Engineer: The target is the divalent-cation tolerance protein CutA from Hyphomonadaceae: MTELLLIRVNCPTQELAYRLAEATVDGRLAACANIEGPIRTIYRWEGKLARDEEYVLWLKATEELWPDLETLIIALHPADTPAILAFPIANAPEKFAKWVKGEVSVS

The starting nanobody is: QVQLQESGGGLVQAGGSLRLSCTTSGRIVRGMNLSWFRQAPGEEREFVGAIRGVDGSTYYADSVKGRFTISRDNAKNTFYLQMNSLKTEDTAVYYCAAGYPARPISSEEDILYWGQGTQVTVSS

This is the structural model for those sequences.
Amino acid sequence: MTELLLIRVNCPTQELAYRLAEATVDGRLAACANIEGPIRTIYRWEGKLARDEEYVLWLKATEELWPDLETLIIALHPADTPAILAFPIANAPEKFAKWVKGEVSVS
Amino acid sequence: QVQLQESGGGLVQAGGSLRLSCTTSGRIVRGMNLSWFRQAPGEEREFVGAIRGVDGSTYYADSVKGRFTISRDNAKNTFYLQMNSLKTEDTAVYYCAAGYPARPISSEEDILYWGQGTQVTVSS
């Protein structure tokens, strides 16, 4: 257990993905962000099949800051029920884990 | 839901001083920027100053530099606007605000939470 999280956020626009990336990294809530996309999304909404193009934001962060990250992402995200998932990182090189923890520390 | 509440407004003579406080009734995201805005009657709301949540650096509008100081007390979830050498032009409703950790600090589009405002009136 590294106490690290890999967080995945579905973003309806690239602009939102960049905005969240900047807010979380500059706010020292995440050590870094990676943005992928566009991706094709298929889901059911109000009983109908929907198809969208989205962008994926990945954050390297810590378990300690999850409540802050969740709150911020929900506040900026236009969806009522945004797709935000946090994956515990089972293992990481010690130097990388220390770097992540260091980048999200403030004093 | 997070709420911000201003206090400390009132009537003061020109040249005087006043300290405004802003307290929260809930948890604010760590590292959010905290700012003050003001609005005079019939005018657009304008930026007064801010403190950056992650490092404590402060920023002020040119019209208040050297006269106003922002500070915070993290233990009390409170931040302050110390207003010195007040002028009649400083008369306005003052709002505290909390916004995204990212830049820019002076833009209302970055604000997530607003206070209700407190009146400051500077008499000649």

Analyst: All structures and binding outcomes here are computed predictions, and none has been measured.

Engineer: Numbering each chain sequentially, binder V54 in CDR2 rests against target G27. What does V54Y do?

Analyst: Computed binding drops sharply, with no reliable pose. Tyrosine may be too bulky against this target loop.

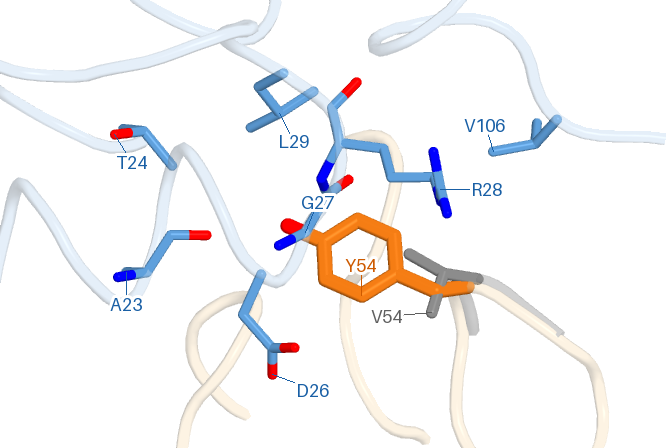
V54Y overlaid on the earlier pose near target G27 and R28, with the old side chain gray, the new orange and target residues blue. Each close-up shows one of several predicted models, with close polar atoms joined by dashes; the discussion ignores those that don't recur across predictions.

Engineer: And V54Y+Y100W+R103Y? In CDR3, Y100 hydrogen-bonds to target R19 and touches L76, while R103 grazes target D26.

Analyst: A large predicted loss, with no dependable placement. V54Y alone could account for it.

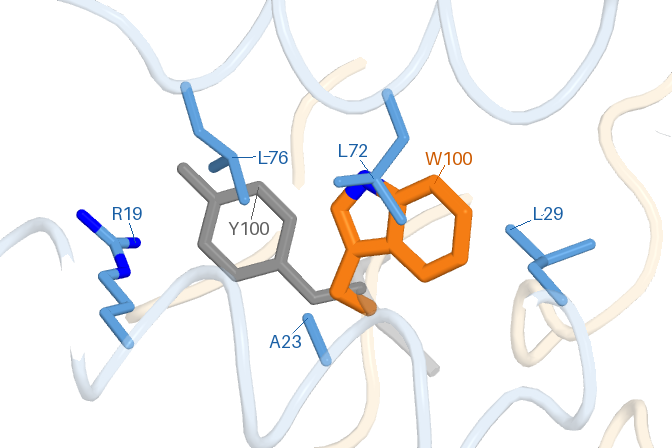
Y100W near target R19 and L76.

Engineer: What about R30K+D110G+L112Y? R30 in CDR1 hydrogen-bonds to the target backbone at R28 and V104. D110 skims target R19, and L112 target L72, A75 and L76.

Analyst: The modelled interface deteriorates badly, leaving the pose uncertain. Lysine may not bridge two backbone sites as arginine does, though its effect isn't isolated.

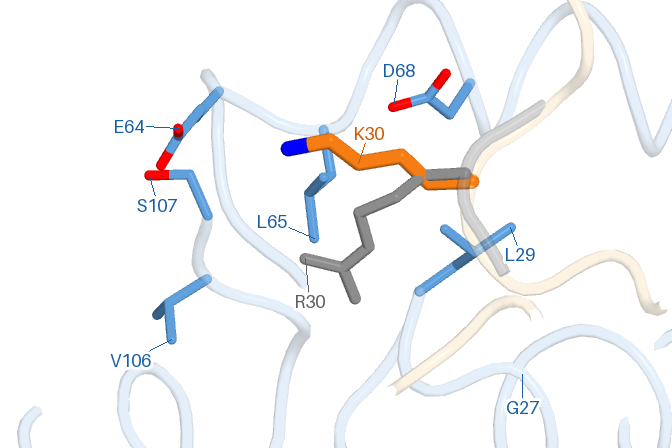
R30K near target L65, D68 and V106.

Engineer: G31A+Y100F? G31 in CDR1 has no stable contact, and Y100 has its bond to target R19.

Analyst: Predicted affinity is lower. Without a trustworthy pose, contacts can't say which substitution is responsible.

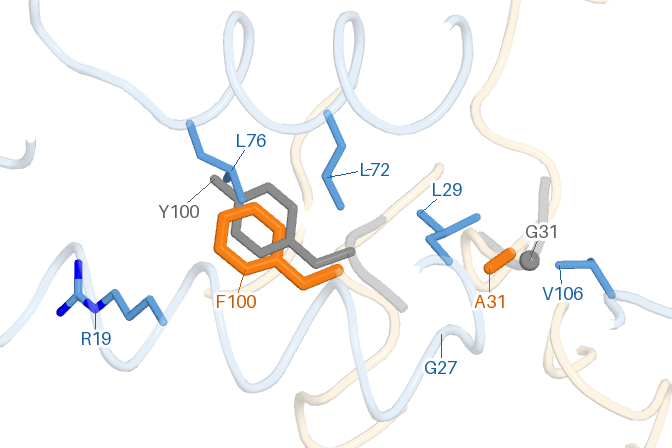
G31A and Y100F near target G27, L29 and L76.

Engineer: Y100F+S107R? That pairs the same tyrosine substitution with one at a CDR3 serine lacking a regular partner.

Analyst: A predicted gain, making this the best design so far. F100 lies against target L72 and L76, while R107 finds no lasting contact. Those helical leucines plausibly suit a nonpolar ring, but neither substitution is isolated.

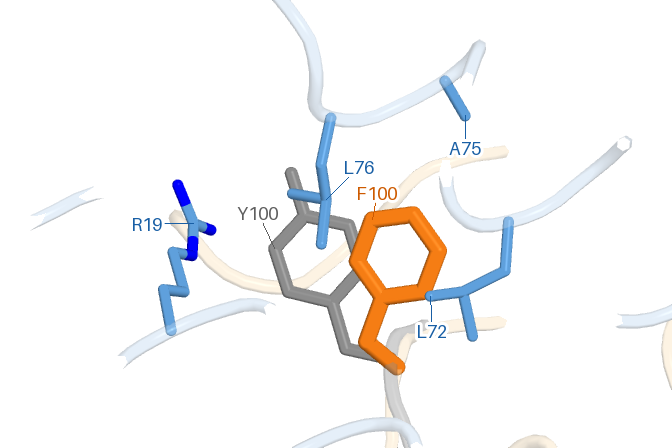
Y100F near target L72, A75 and L76.

Engineer: Building on that, R30F+Y113Q? Besides its backbone bonds, R30 touches target L65 and V106. Y113 brushes target T71.

Analyst: Computed binding falls steeply, and no clear pose emerges. One likely cause is that phenylalanine cannot supply arginine's side-chain hydrogen bonds.

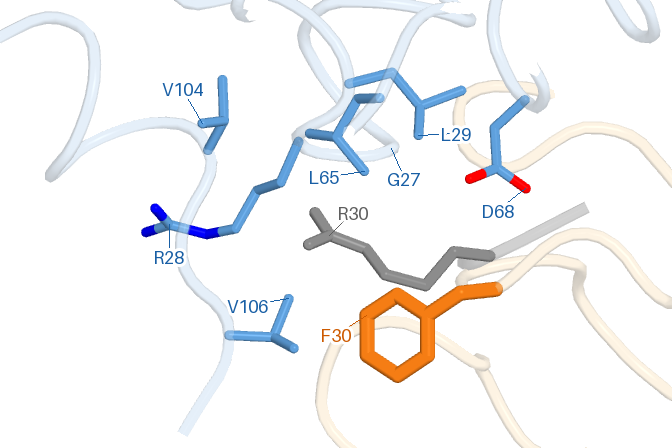
R30F overlaid on the earlier pose near target R28 and V104.

Engineer: V29I+G31A+A102G? V29 sits against target D68, T71 and L72. G31 now grazes target G27, and A102 target D26.

Analyst: Predicted affinity is much lower, with no reliable contacts to explain why.

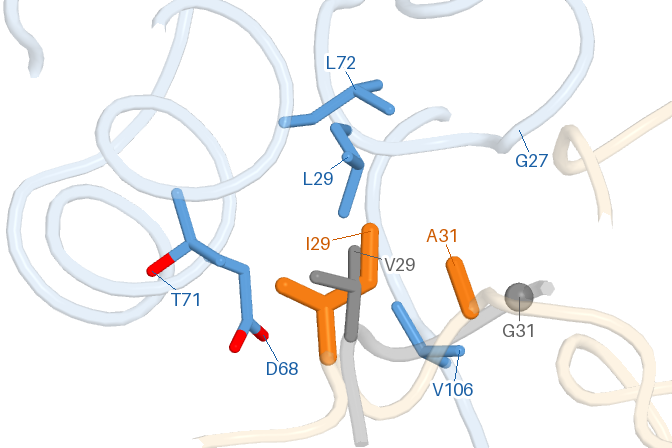
V29I and G31A near target G27, D68 and T71.

Engineer: Just V29I+G31A, leaving A102 beside target D26?

Analyst: Again a large predicted loss with an uncertain pose, so the drop doesn't require A102G.

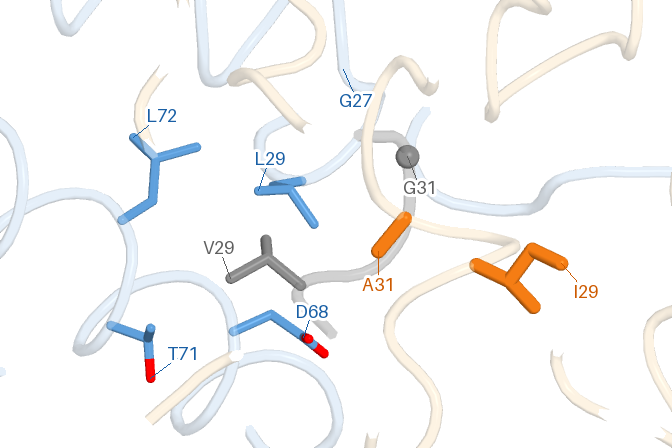
V29I and G31A overlaid on the earlier pose near target G27 and L72.

Engineer: And G31A alone, next to target G27?

Analyst: The modelled interface deteriorates severely, without a settled placement. In this background there may be no room for even a methyl group.

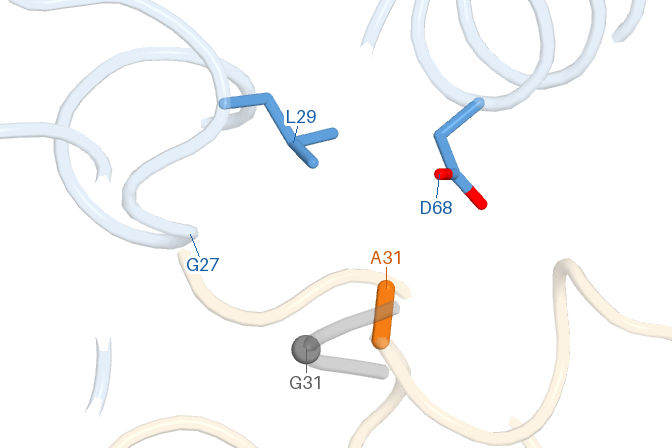
G31A overlaid on the earlier pose near target G27 and L29.

Engineer: What about V29I+G31A+P101A? Alongside that CDR1 pair, it replaces a CDR3 proline pressed against target D26 and G27.

Analyst: Computed binding goes up, and this becomes the best design so far. A31 meets target G27 and L29, I29 touches target D68 and T71, and A101 only skims target D26. Adding P101A turns the pair's loss into a gain, perhaps because removing the proline ring makes room for A31. Whether P101A helps alone is unknown.

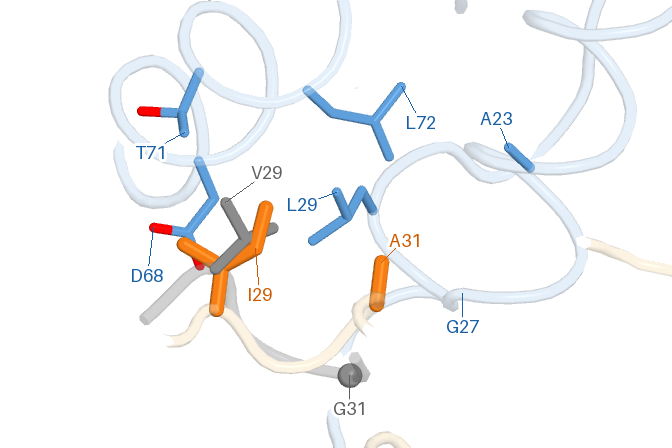
V29I and G31A near target G27, L29, D68 and T71.

Engineer: From there, I29V+A31Y+I105V? I29 and A31 hold the contacts just described, and I105 in CDR3 has none that persist.

Analyst: A large predicted loss, with no dependable pose. Tyrosine probably overfills the space alanine occupies, though the other substitutions may contribute.

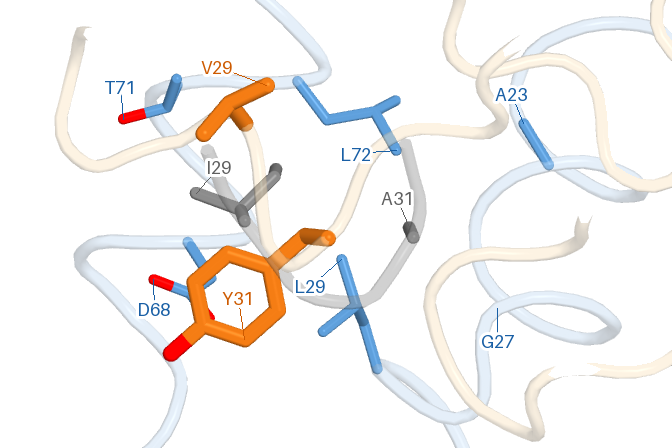
A31Y and I29V overlaid on the earlier pose near target G27, L29 and T71.

Engineer: R27M? This CDR1 arginine forms a salt bridge with target D68 and a hydrogen bond with T71.

Analyst: Predicted affinity is far lower, and the placement becomes unclear. Methionine is long but uncharged, which suggests those polar interactions matter.

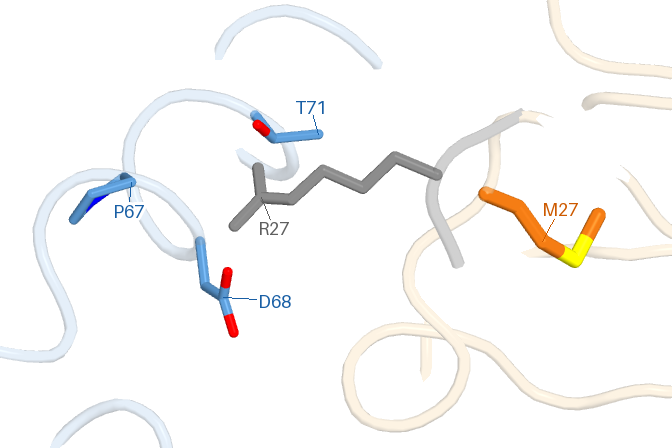
R27M overlaid on the earlier pose near target D68 and T71.

Engineer: R27S+F100V? That replaces the same arginine and the ring lying on target L72, A75 and L76.

Analyst: Computed binding goes down sharply, with no convincing pose. Both shorter side chains may fail to reach their partners.

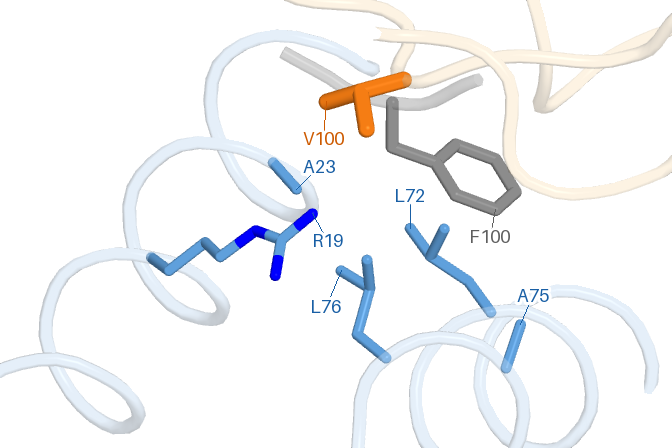
F100V near target L72, A75 and L76.

Engineer: And R27K+F100N, at those same contacts?

Analyst: The modelled interface deteriorates greatly, leaving no reliable contacts. Lysine keeps the charge but not arginine's shape, and asparagine is polar for a leucine patch, so either could be responsible.

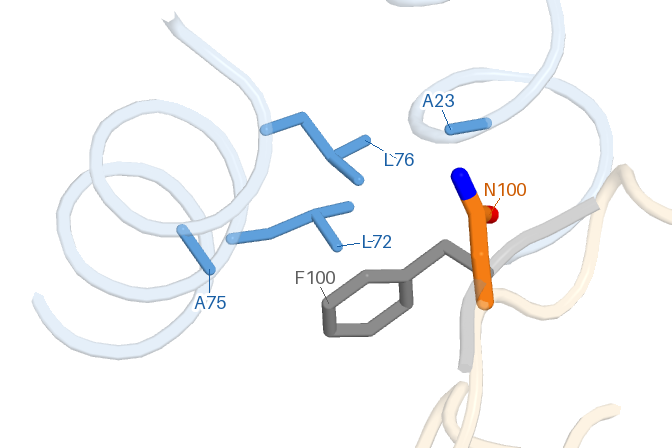
F100N near target L72, A75 and L76.

Engineer: A102G alone? A102 now rests against target E22 and D26.

Analyst: The modelled interface improves, giving a new best design so far. The G102 backbone hydrogen-bonds to target D26, the F100 backbone gains a bond to target R19, and R27 settles against target P67 and T71. Glycine may let CDR3 fit closer to the helix.

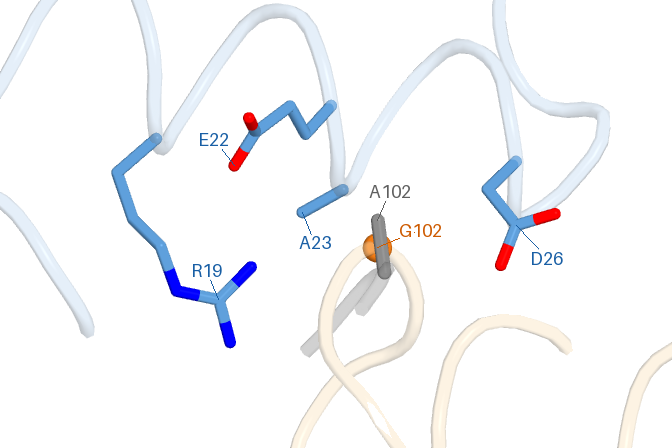
A102G near target R19, E22 and D26.

Engineer: On that design, R27K+V54P+R103W? R27 pairs with target D68, and V54 touches target G27 and R28. R103 forms a salt bridge with target E22 while lying against the like-charged R19.

Analyst: Predicted affinity is much lower. K27 hardly reaches target D68, and P54 keeps only target G27. W103 touches target R19 and L76 and bonds to the R19 backbone, which apparently cannot offset losing both arginines' salt bridges.

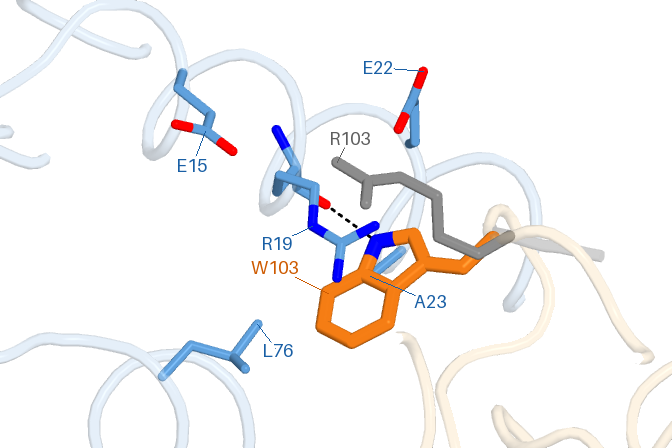
R103W near target R19, E22 and L76.

Engineer: G102A+R103L? G102 bonds to target D26, and R103 pairs with target E22.

Analyst: A large predicted loss. A102 rests on target D26, L103 merely grazes it, and the backbone bonds from F100 and A101 to target R19 disappear. The restored methyl and the missing charge may both shift the loop.

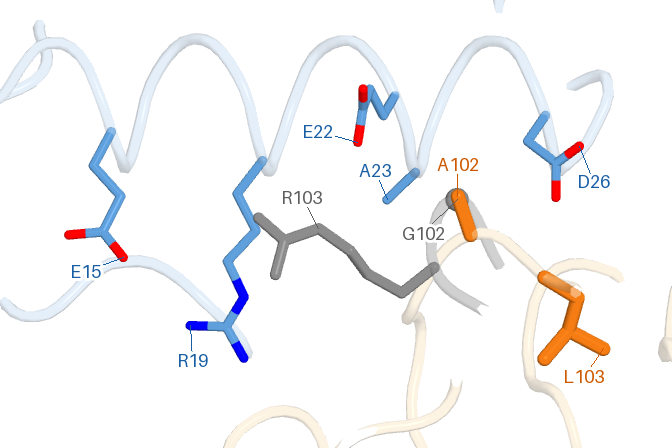
G102A and R103L near target R19, E22 and D26.

Engineer: F100L? The ring covers target L72, A75 and L76, and its backbone bonds to target R19.

Analyst: Computed binding falls a long way. L100 touches target R19 and L76 but loses L72, A75 and the backbone bond, and R27 loses its bond to target T71. Leucine seems unable to span the patch as the ring does.

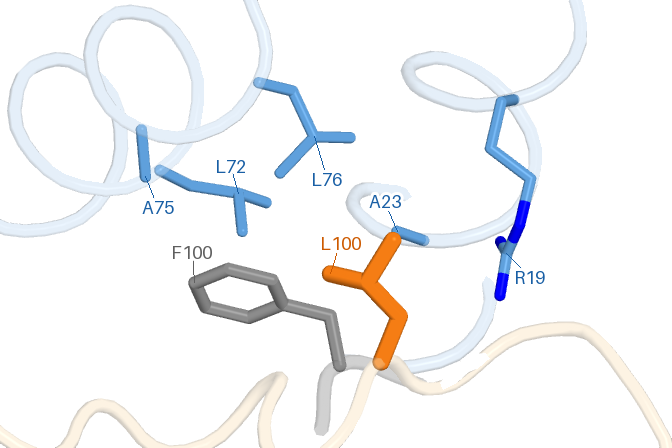
F100L near target R19, L72 and L76.

Engineer: Which design is best overall?

Analyst: The one carrying V29I+G31A+Y100F+P101A+A102G+S107R, with a confidently modelled interface and a large predicted gain over the start: QVQLQESGGGLVQAGGSLRLSCTTSGRIIRAMNLSWFRQAPGEEREFVGAIRGVDGSTYYADSVKGRFTISRDNAKNTFYLQMNSLKTEDTAVYYCAAGFAGRPISREEDILYWGQGTQVTVSS

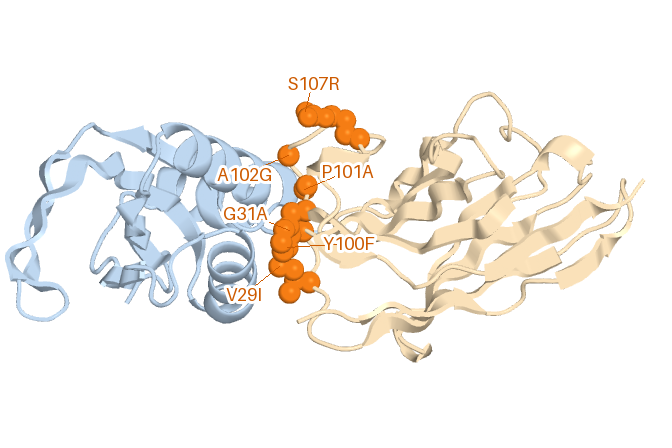
The final complex, with the target pale blue, the binder pale orange and substituted side chains as orange spheres.

Engineer: What does this target want from a binder?

Analyst: The predictions favor arginine at binder position 27, for target D68 and T71. They also favor it at 30, for the target backbone at R28 and V104, and at 103, for target E22, though that evidence comes from combined substitutions. Binder R52 pairs with target D26 but is never varied. Phenylalanine at 100 suits the nonpolar target patch of L72, A75 and L76.

Around target D26 and G27, the predictions favor small binder residues: alanines at 31 and 101, introduced together with I29, and glycine at 102. They disfavor tyrosine at 54 and probably at 31, smaller side chains at 100, and alanine at 31 while proline remains at 101.